Fitting an antibody to the thioesterase YbgC

The surface this antibody covers on YbgC, an acyl-CoA thioester hydrolase from Shigella flexneri, is made mostly of beta strands, with a few loop residues. All structures and binding effects described here are computed estimates that only experiments could confirm.

The target sequence: MNTTLFRWPVRVYYEDTDAGGVVYHASYVAFYERARTEMLRHHHFSQQALMAERVAFVVRKMTVEYYAPARLDDMLEIQTEITSMRGTSLVFTQRIVNAENTLLNEAEVLVVCVDPLKMKPRALPKSIVAEFKQ

The starting antibody Fv: VH: EVQLVQSGAEVKKPGASVKVSCKASGYGVEFDRIHWVRQAPGQGLEWIGGIILANGVAVYRRKFQGRVTMTADTSTSTVYMELSSLRSEDTAVYYCARARFTHHLDVWGQGTLVTVSS VL: DVQVTQSPSSLSASVGDRVTITCRSSQSVDLFDGDNTFSWYLHKPGKAPQLLIYEIDQRYSGVPDRFSGSGSGTDFTLTISSLQPEDFATYYCMQRLNTRITFGQGTKVEIK

Co-folded model of the target and the binder:
């Protein structure tokens, strides 16, 4: 599978940092979620519309590597691509770079497609498979 | 398209060090992992370690910890594997191979024969 | 590191035979676990290894349909449905867990 790399900017705010003005480790998880959401929206899949059709994505597993800190007021670029698809799941490969193109963080995120009313796995919508398979 | 080109064959004596290069070309390769894998005569494939070109962060197989050093030169898109305190058992063909974060080794270098003999 | 045991270590077969090679991992692989992937490689003397199967059962670009992968949990299989003359080689499975890689010991497929 070869997908186009999606890029999303994030400014680091006070709320994202802890003591010493560095980004708290959990804040990176939130940055990654924002980027995945915006990638889907860019391809015309809003989370609200998906929920109305009984489609939701839940994170089952996330592996994160922390290389160097992001700091208050940094302009980050969150890079996202879908690197695997199964019948009910997607894998996102994501990374965070700063303005100097230094690799700060990377993640691999396994999400499962669920029916949000039952909270049980369901097949990926054919429209999503068609959009990202190529 | 990603391509990996390795340095030429080396002959070394026991106790010496060897440094093998792997030049990467292609779009986006700086964020990929470059792994090193060797095959000694009559043996299977053996993973040595891997390094990210962009930041030089390396992970080594425990067996090689303390004897191997991997480095990256982003200006030339080249990674290096240096193995020290060579023994005759280190005679092998050494390959570099690219993994995207989805973890299969899809692009391989041509291999570098390292011979350790007294 | 994860340990991977591959069997058989060698086999003899004729053109047209169905060949099955297995690997067993010391750690379970969940079908939903993208970090814990299994792949299969072909290696001929004097050439670099070649990727055949990734993500347990996905054929790499240009790999003939006669190659298939399957498995779950700790047990994984490469099948060659009808062996061709160019398939006589050594085959390796590989498991990746996070940033670390483990190869099986290899299976040499020889002409009977």
């Amino acid at each position: 599978m070869n997908t186009t790399l999606f890029r999303w900017p994030v400014r680091v705010y006070y709320e994202d940092t802890d003591a010493g003005g560095v980004v708290y480790h959990a804040s990176y998880v939130a940055f990654y979620e924002r980027a995945r959401t915006e990638m889907l929206r860019h391809h015309h899949f809003s989370q609200q519309a998906l929920m109305a059709e009984r489609v939701a994505f839940v994170v089952r597993k996330m592996t994160v590597e922390y290389y160097a800190p992001a700091r208050l007021d940094d302009m980050l670029e969150i890079q996202t691509e879908i690197t695997s698809m199964r019948g009910t799941s997607l894998v996102f490969t994501q990374r965070i770079v700063n303005a100097e193109n230094t690799l700060l963080n990377e993640a691999e995120v396994l999400v499962v497609c669920v029916d949000p009313l039952k909270m049980k796995p369901r097949a990926l919508p054919k429209s999503i498979v068609a959009e990202f398979k190529q | 398209e990603v391509q990996l080109v390795q340095s030429g064959a080396e002959v070394k004596k026991p106790g010496a060090s060897v440094k093998v290069s792997c030049k990467a070309s292609g779009y986006g390769v700086e964020f990929d992992r470059i792994h090193w894998v060797r095959q000694a005569p009559g043996q299977g494939l053996e993973w040595i370690g891997g390094i990210i070109l962009a930041n030089g962060v390396a992970v080594y197989r425990r067996k090689f910890q303390g004897r191997v050093t991997m480095t990256a030169d982003t200006s030339t898109s080249t990674v290096y594997m240096e193995l020290s305190s060579l023994r005759s058992e280190d005679t092998a063909v050494y390959y570099c191979a690219r993994a995207r974060f989805t973890h299969h080794l899809d692009v391989w270098g041509q291999g570098t024969l390292v011979t350790v003999s007294s | 590191d994860v340990q991977v045991t591959q069997s058989p270590s060698s086999l003899s077969a004729s053109v047209g035979d169905r060949v099955t090679i297995t690997c067993r991992s010391s750690q379970s692989v969940d079908l939903f676990d993208g970090d814990n992937t299994f792949s299969w490689y072909l290696h001929k003397p004097g050439k670099a290894p070649q990727l055949l199967i990734y993500e347990i059962d996905q054929r790499y670009s240009g790999v003939p349909d006669r190659f298939s992968g399957s498995g779950s949990g700790t047990d994984f299989t490469l099948t060659i449905s009808s062996l061709q003359p160019e398939d006589f080689a050594t085959y390796y499975c590989m498991q990746r867990l996070n940033t670390r890689i483990t190869f099986g010991q290899g299976t040499k497929v020889e002409i009977k």

Binder residues carry H: or L: for the heavy or light chain and are numbered sequentially along each. Unprefixed residues belong to YbgC. Each candidate is built on and compared with the reference, the best design so far. Initially that is the starting Fv, which the model cannot place reliably on the target.

What does H:R100W/L:D30Q/L:N98H do?

Result: predicted binding stays just as poor. Removing two charges and adding aromatic rings leaves the antibody without a dependable placement.

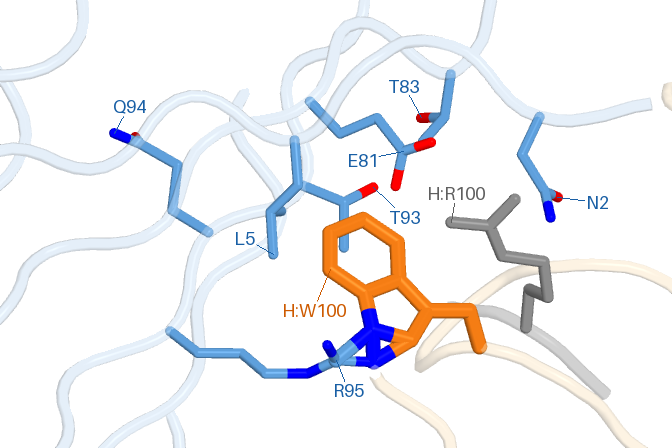
H:R100W, with the old side chain in gray, the new in orange, and target residues including E81, T93 and R95 in blue. Dashes in these pictures mark polar contacts in a single prediction; the description keeps to bonds found in a majority of the models.

How does L:D33M/L:I56Q fare?

Result: it is no more likely to bind, by the model. CDR-L1 becomes greasier and CDR-L2 more polar, but there are still no trustworthy contacts to interpret.

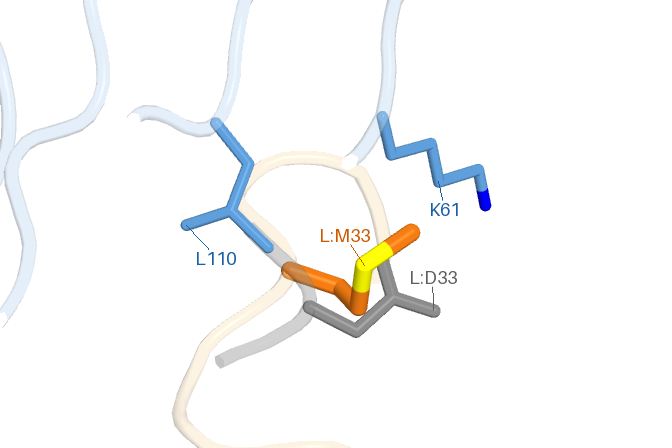
L:D33M with target K61 and L110.

What about L:L31Y/L:D35G/L:T99N?

Result: the modelled interaction gets stronger, making this the reference. A defined interface appears, with L:Y31 against R86 and the L:G35 backbone hydrogen-bonding to E108. L:N99 makes no lasting contact, and no single swap can be credited.

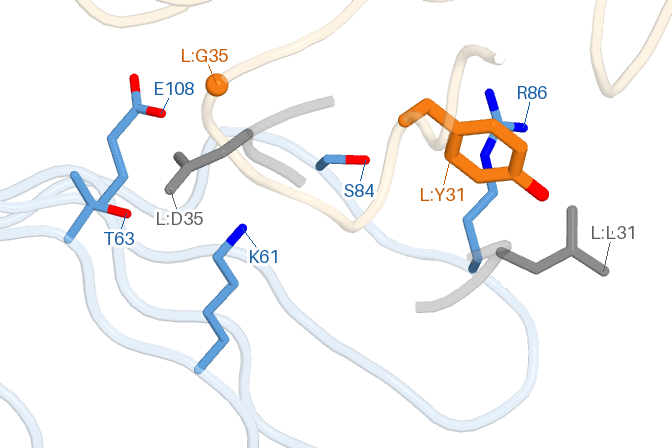
L:D35G and L:L31Y with target K61, R86 and E108.

What happens with H:F31D/L:D57Q?

Result: the pair is predicted to destabilize the complex severely. H:F31 had rested on R95, V97 and L103, while L:D57 formed a salt bridge with R86. With both the ring and that charge gone, the placement becomes uncertain.

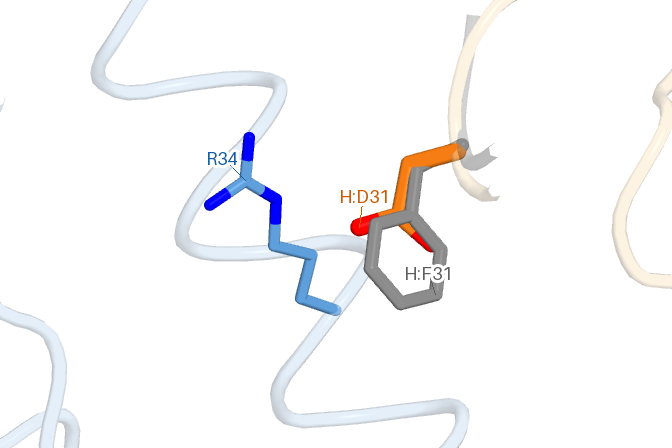
H:F31D with target R34, the old binder overlaid on the new pose.

Where does H:A54N/L:Y31L/L:G35D land?

Result: it is expected to enhance affinity greatly and becomes the reference. Where alanine only grazed L103, H:N54 packs against it and hydrogen-bonds to the backbones of N101 and L103. The light-chain swaps restore starting residues and give up contact, so the asparagine is a plausible, though unisolated, source of the gain.

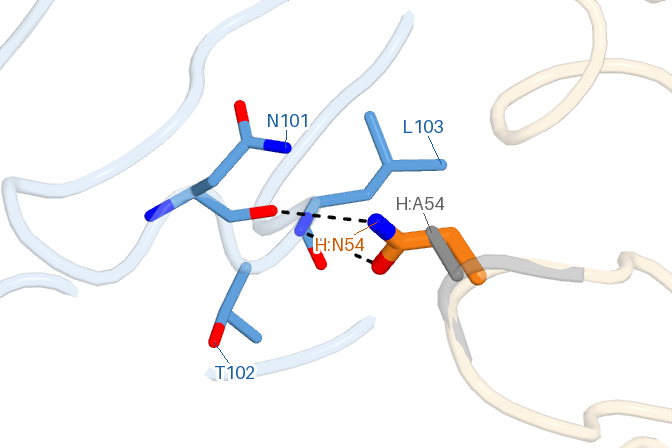
H:A54N with target N101, T102 and L103.

What does H:F31D do alone?

Result: the candidate is expected to be a much weaker binder. This swap is enough to unsettle the whole placement. Presumably a small, charged aspartate cannot replace a ring covering V97, L103 and R95, even with that arginine's positive charge available.

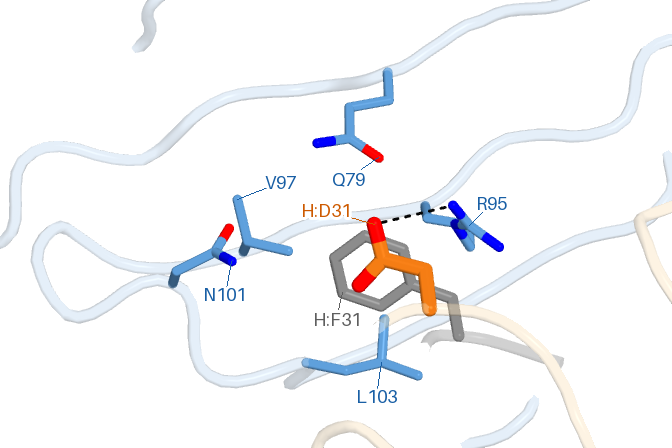
H:F31D with target R95, V97 and L103.

How about H:H103S/L:F32S/L:Q58E?

Result: the modelled interaction gets far weaker. The serines give up the packing of H:H103 on T83 and of L:F32 on V91 and L110. A backbone hydrogen bond from L:S32 to K61 and a salt bridge from L:E58 to R86 apparently cannot compensate.

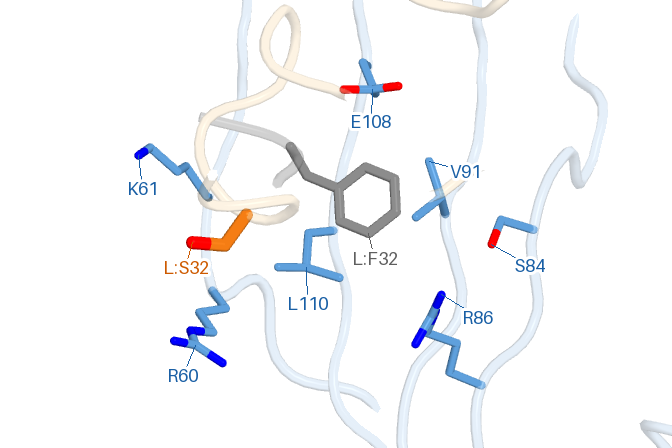
L:F32S with target K61, V91 and L110.

What comes of L:G34I?

Result: the swap is predicted to stabilize the complex and is kept. Glycine offered a backbone hydrogen bond to T63, whereas isoleucine nestles among K61, V91, E108 and L110. Burying this surface probably outweighs losing that bond and the packing of L:D33 on K61. Even lysine and glutamate have hydrocarbon stems that suit a nonpolar neighbor.

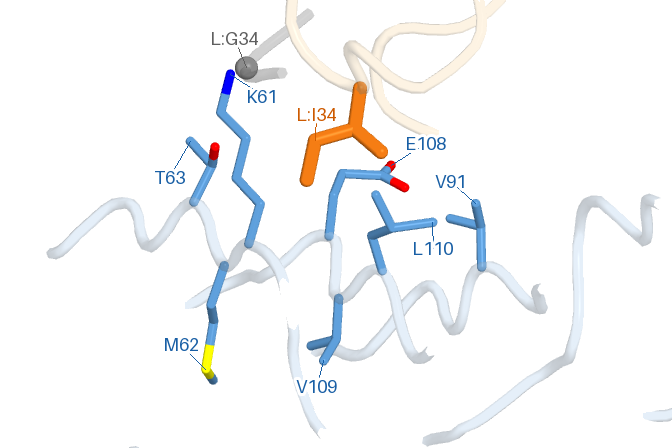
L:G34I with target K61, V91, E108 and L110, the old binder overlaid on the new pose.

How does H:I52V/H:F101I compare?

Result: it is expected to reduce affinity. The shorter valine scarcely reaches Y67 and L103. H:I101 keeps contact with T93 and adds T83, but H:H103 loses its hold on T83 and E108. Hydrophobic character alone seems insufficient without the right size and shape.

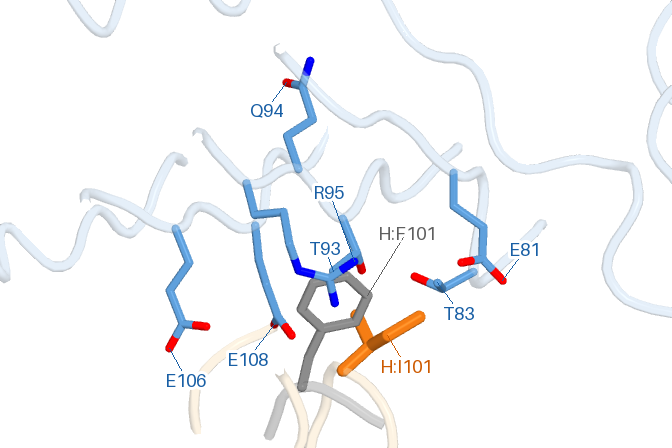
H:F101I with target T83, T93 and R95.

What does H:G28R/H:T102R/L:F32L bring?

Result: this candidate is less likely to bind, by the model. H:R28 and H:R102 form salt bridges with E81 and E65 respectively, and L:L32 still meets L110. However, H:R28 sits near the positive R7 and R95, while L:I34 loses V91 and L:D35 loses K61 and T63. Repulsion and these losses may outweigh the new pairs.

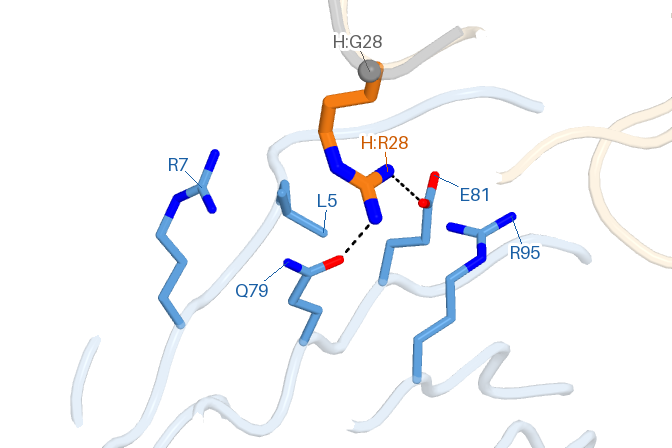
H:G28R with target R7, E81 and R95.

And H:T102R/H:H103R?

Result: it is expected to be a stronger binder and takes over as the reference. H:R102 forms a salt bridge with E108, which threonine only brushed. H:R103 gives up histidine's hydrogen bond to E108, but stays against T83 and bonds to its backbone. Arginine's reach may help at both positions.

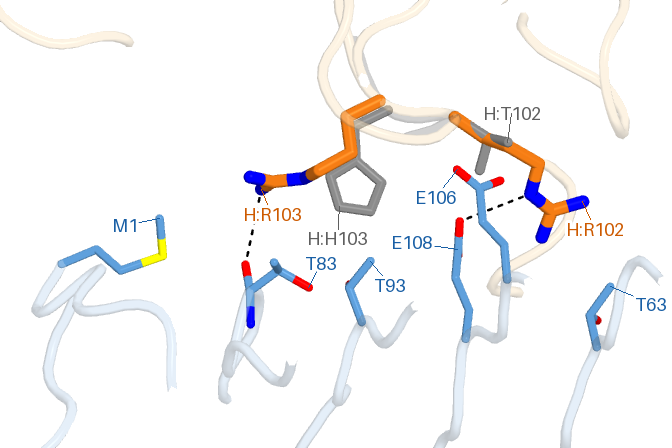
H:T102R and H:H103R with target T83, E106 and E108.

What is the effect of H:I52Y/H:V57I/H:F101R?

Result: it is predicted to destabilize the complex greatly. H:Y52 and H:R101 both make polar contacts with E106, and H:I57 stays on Y67. But H:R101 puts a positive charge beside R95, where phenylalanine was neutral, and H:N54 loses its grip on N101 and L103. Either could be costly.

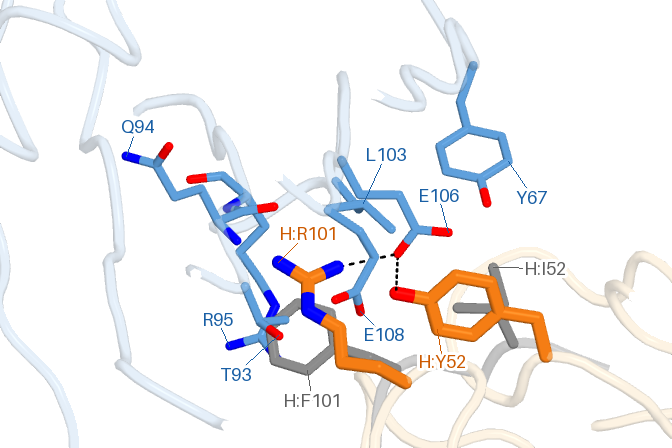
H:F101R and H:I52Y with target Y67, R95 and E106.

Where does H:R102T/L:F32L/L:I34G stand?

Result: it is expected to reduce affinity sharply. Glycine abandons isoleucine's packing on K61, V91 and E108, and threonine replaces the E108 salt bridge with a hydrogen bond. L:L32 meets L110 where phenylalanine met R86, and H:R33 loses Y67 and E106. The damage is probably shared.

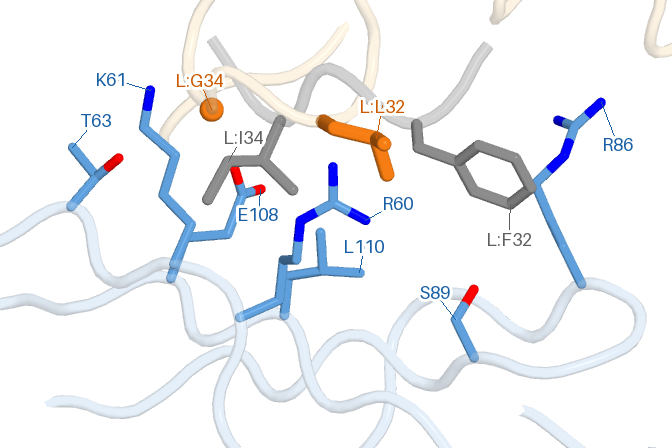
L:I34G and L:F32L with target K61, R86, E108 and L110.

What follows from H:N55V/H:V57F/H:R102Y?

Result: the candidate is far less likely to bind, by the model. H:V55 and H:F57 both lie against Y67, but H:Y102 trades the E108 salt bridge for contact with E65, and H:F101 shifts off Q94 and R95. This rearrangement of CDR-H3 may explain the drop.

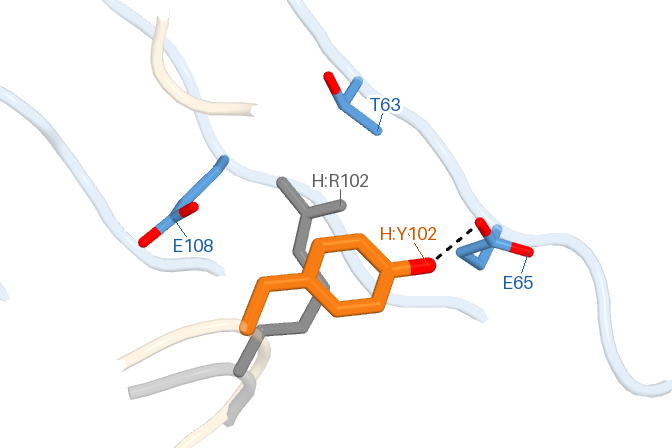
H:R102Y with target T63, E65 and E108.

How does L:D30Y/L:L31D/L:I34G do?

Result: the modelled interaction gets much weaker. L:Y30, like the aspartate before it, finds no steady partner, while L:D31 turns packing on R86 into a salt bridge. L:G34 only skims E108, so the missing isoleucine is again a suspect.

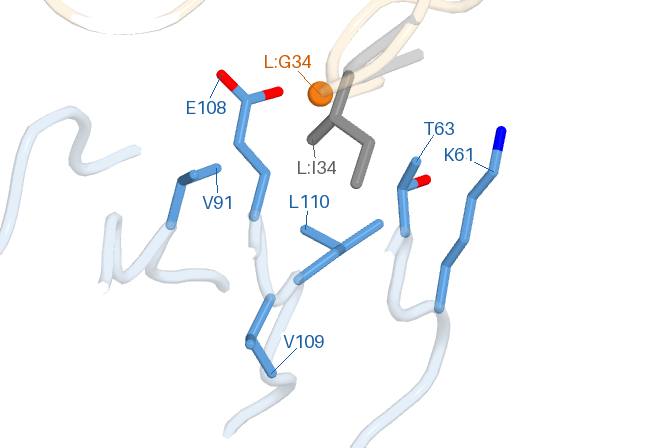
L:I34G with target K61, V91 and E108.

What about H:R100Y/H:F101D/H:R102K?

Result: it is expected to be a weaker binder. H:Y100 hydrogen-bonds to E81 in place of a salt bridge, and H:D101 touches T83 instead of spanning T93, Q94, R95 and E106. H:K102 pairs with E106 while H:R33 loses that partner, suggesting that one salt bridge merely displaces another.

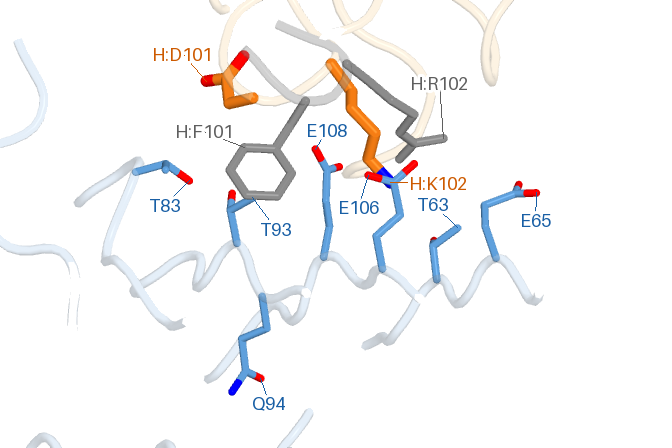
H:F101D and H:R102K with target T83, T93, E106 and E108.

The best design overall carries H:A54N/H:T102R/H:H103R/L:G34I/L:T99N. It has a confidently modelled interface and is predicted to bind far more strongly than the start.

Its sequence: VH: EVQLVQSGAEVKKPGASVKVSCKASGYGVEFDRIHWVRQAPGQGLEWIGGIILNNGVAVYRRKFQGRVTMTADTSTSTVYMELSSLRSEDTAVYYCARARFRRHLDVWGQGTLVTVSS VL: DVQVTQSPSSLSASVGDRVTITCRSSQSVDLFDIDNTFSWYLHKPGKAPQLLIYEIDQRYSGVPDRFSGSGSGTDFTLTISSLQPEDFATYYCMQRLNNRITFGQGTKVEIK

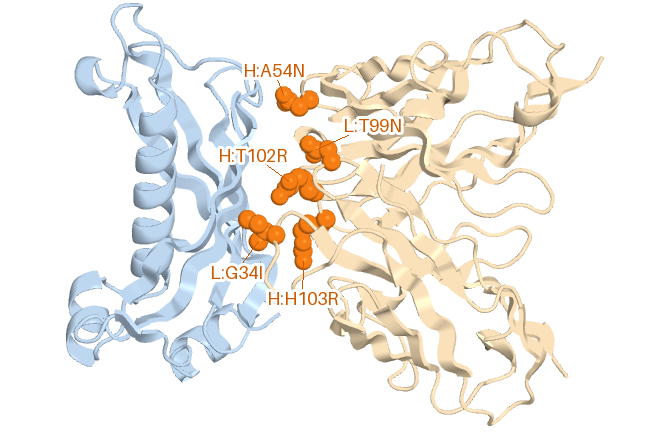
The final complex, with the target in pale blue, the binder in pale orange, and side chains that differ from the start as orange spheres.

So what does YbgC want from a binder? The predictions favor well-fitted nonpolar side chains, most clearly an aromatic H:F31 over R95, V97 and L103 and a branched L:I34 against K61, V91 and E108, each tested by a single swap. Combined swaps lend less direct support to H:F101 over T93 through R95, H:I52 against Y67 and L103, and the H:N54 amide bonding to the backbones of N101 and L103.

Around these, the favored design matches charges: H:R33, H:R100 and H:R102 meet E106, E81 and E108, while light-chain aspartates meet K61 and R86. H:R103 holds T83, and L:F32 leans on R86. The predictions argue against shrinking or charging the nonpolar anchors, bringing more positive charge near R95, and adding salt bridges at the expense of existing packing.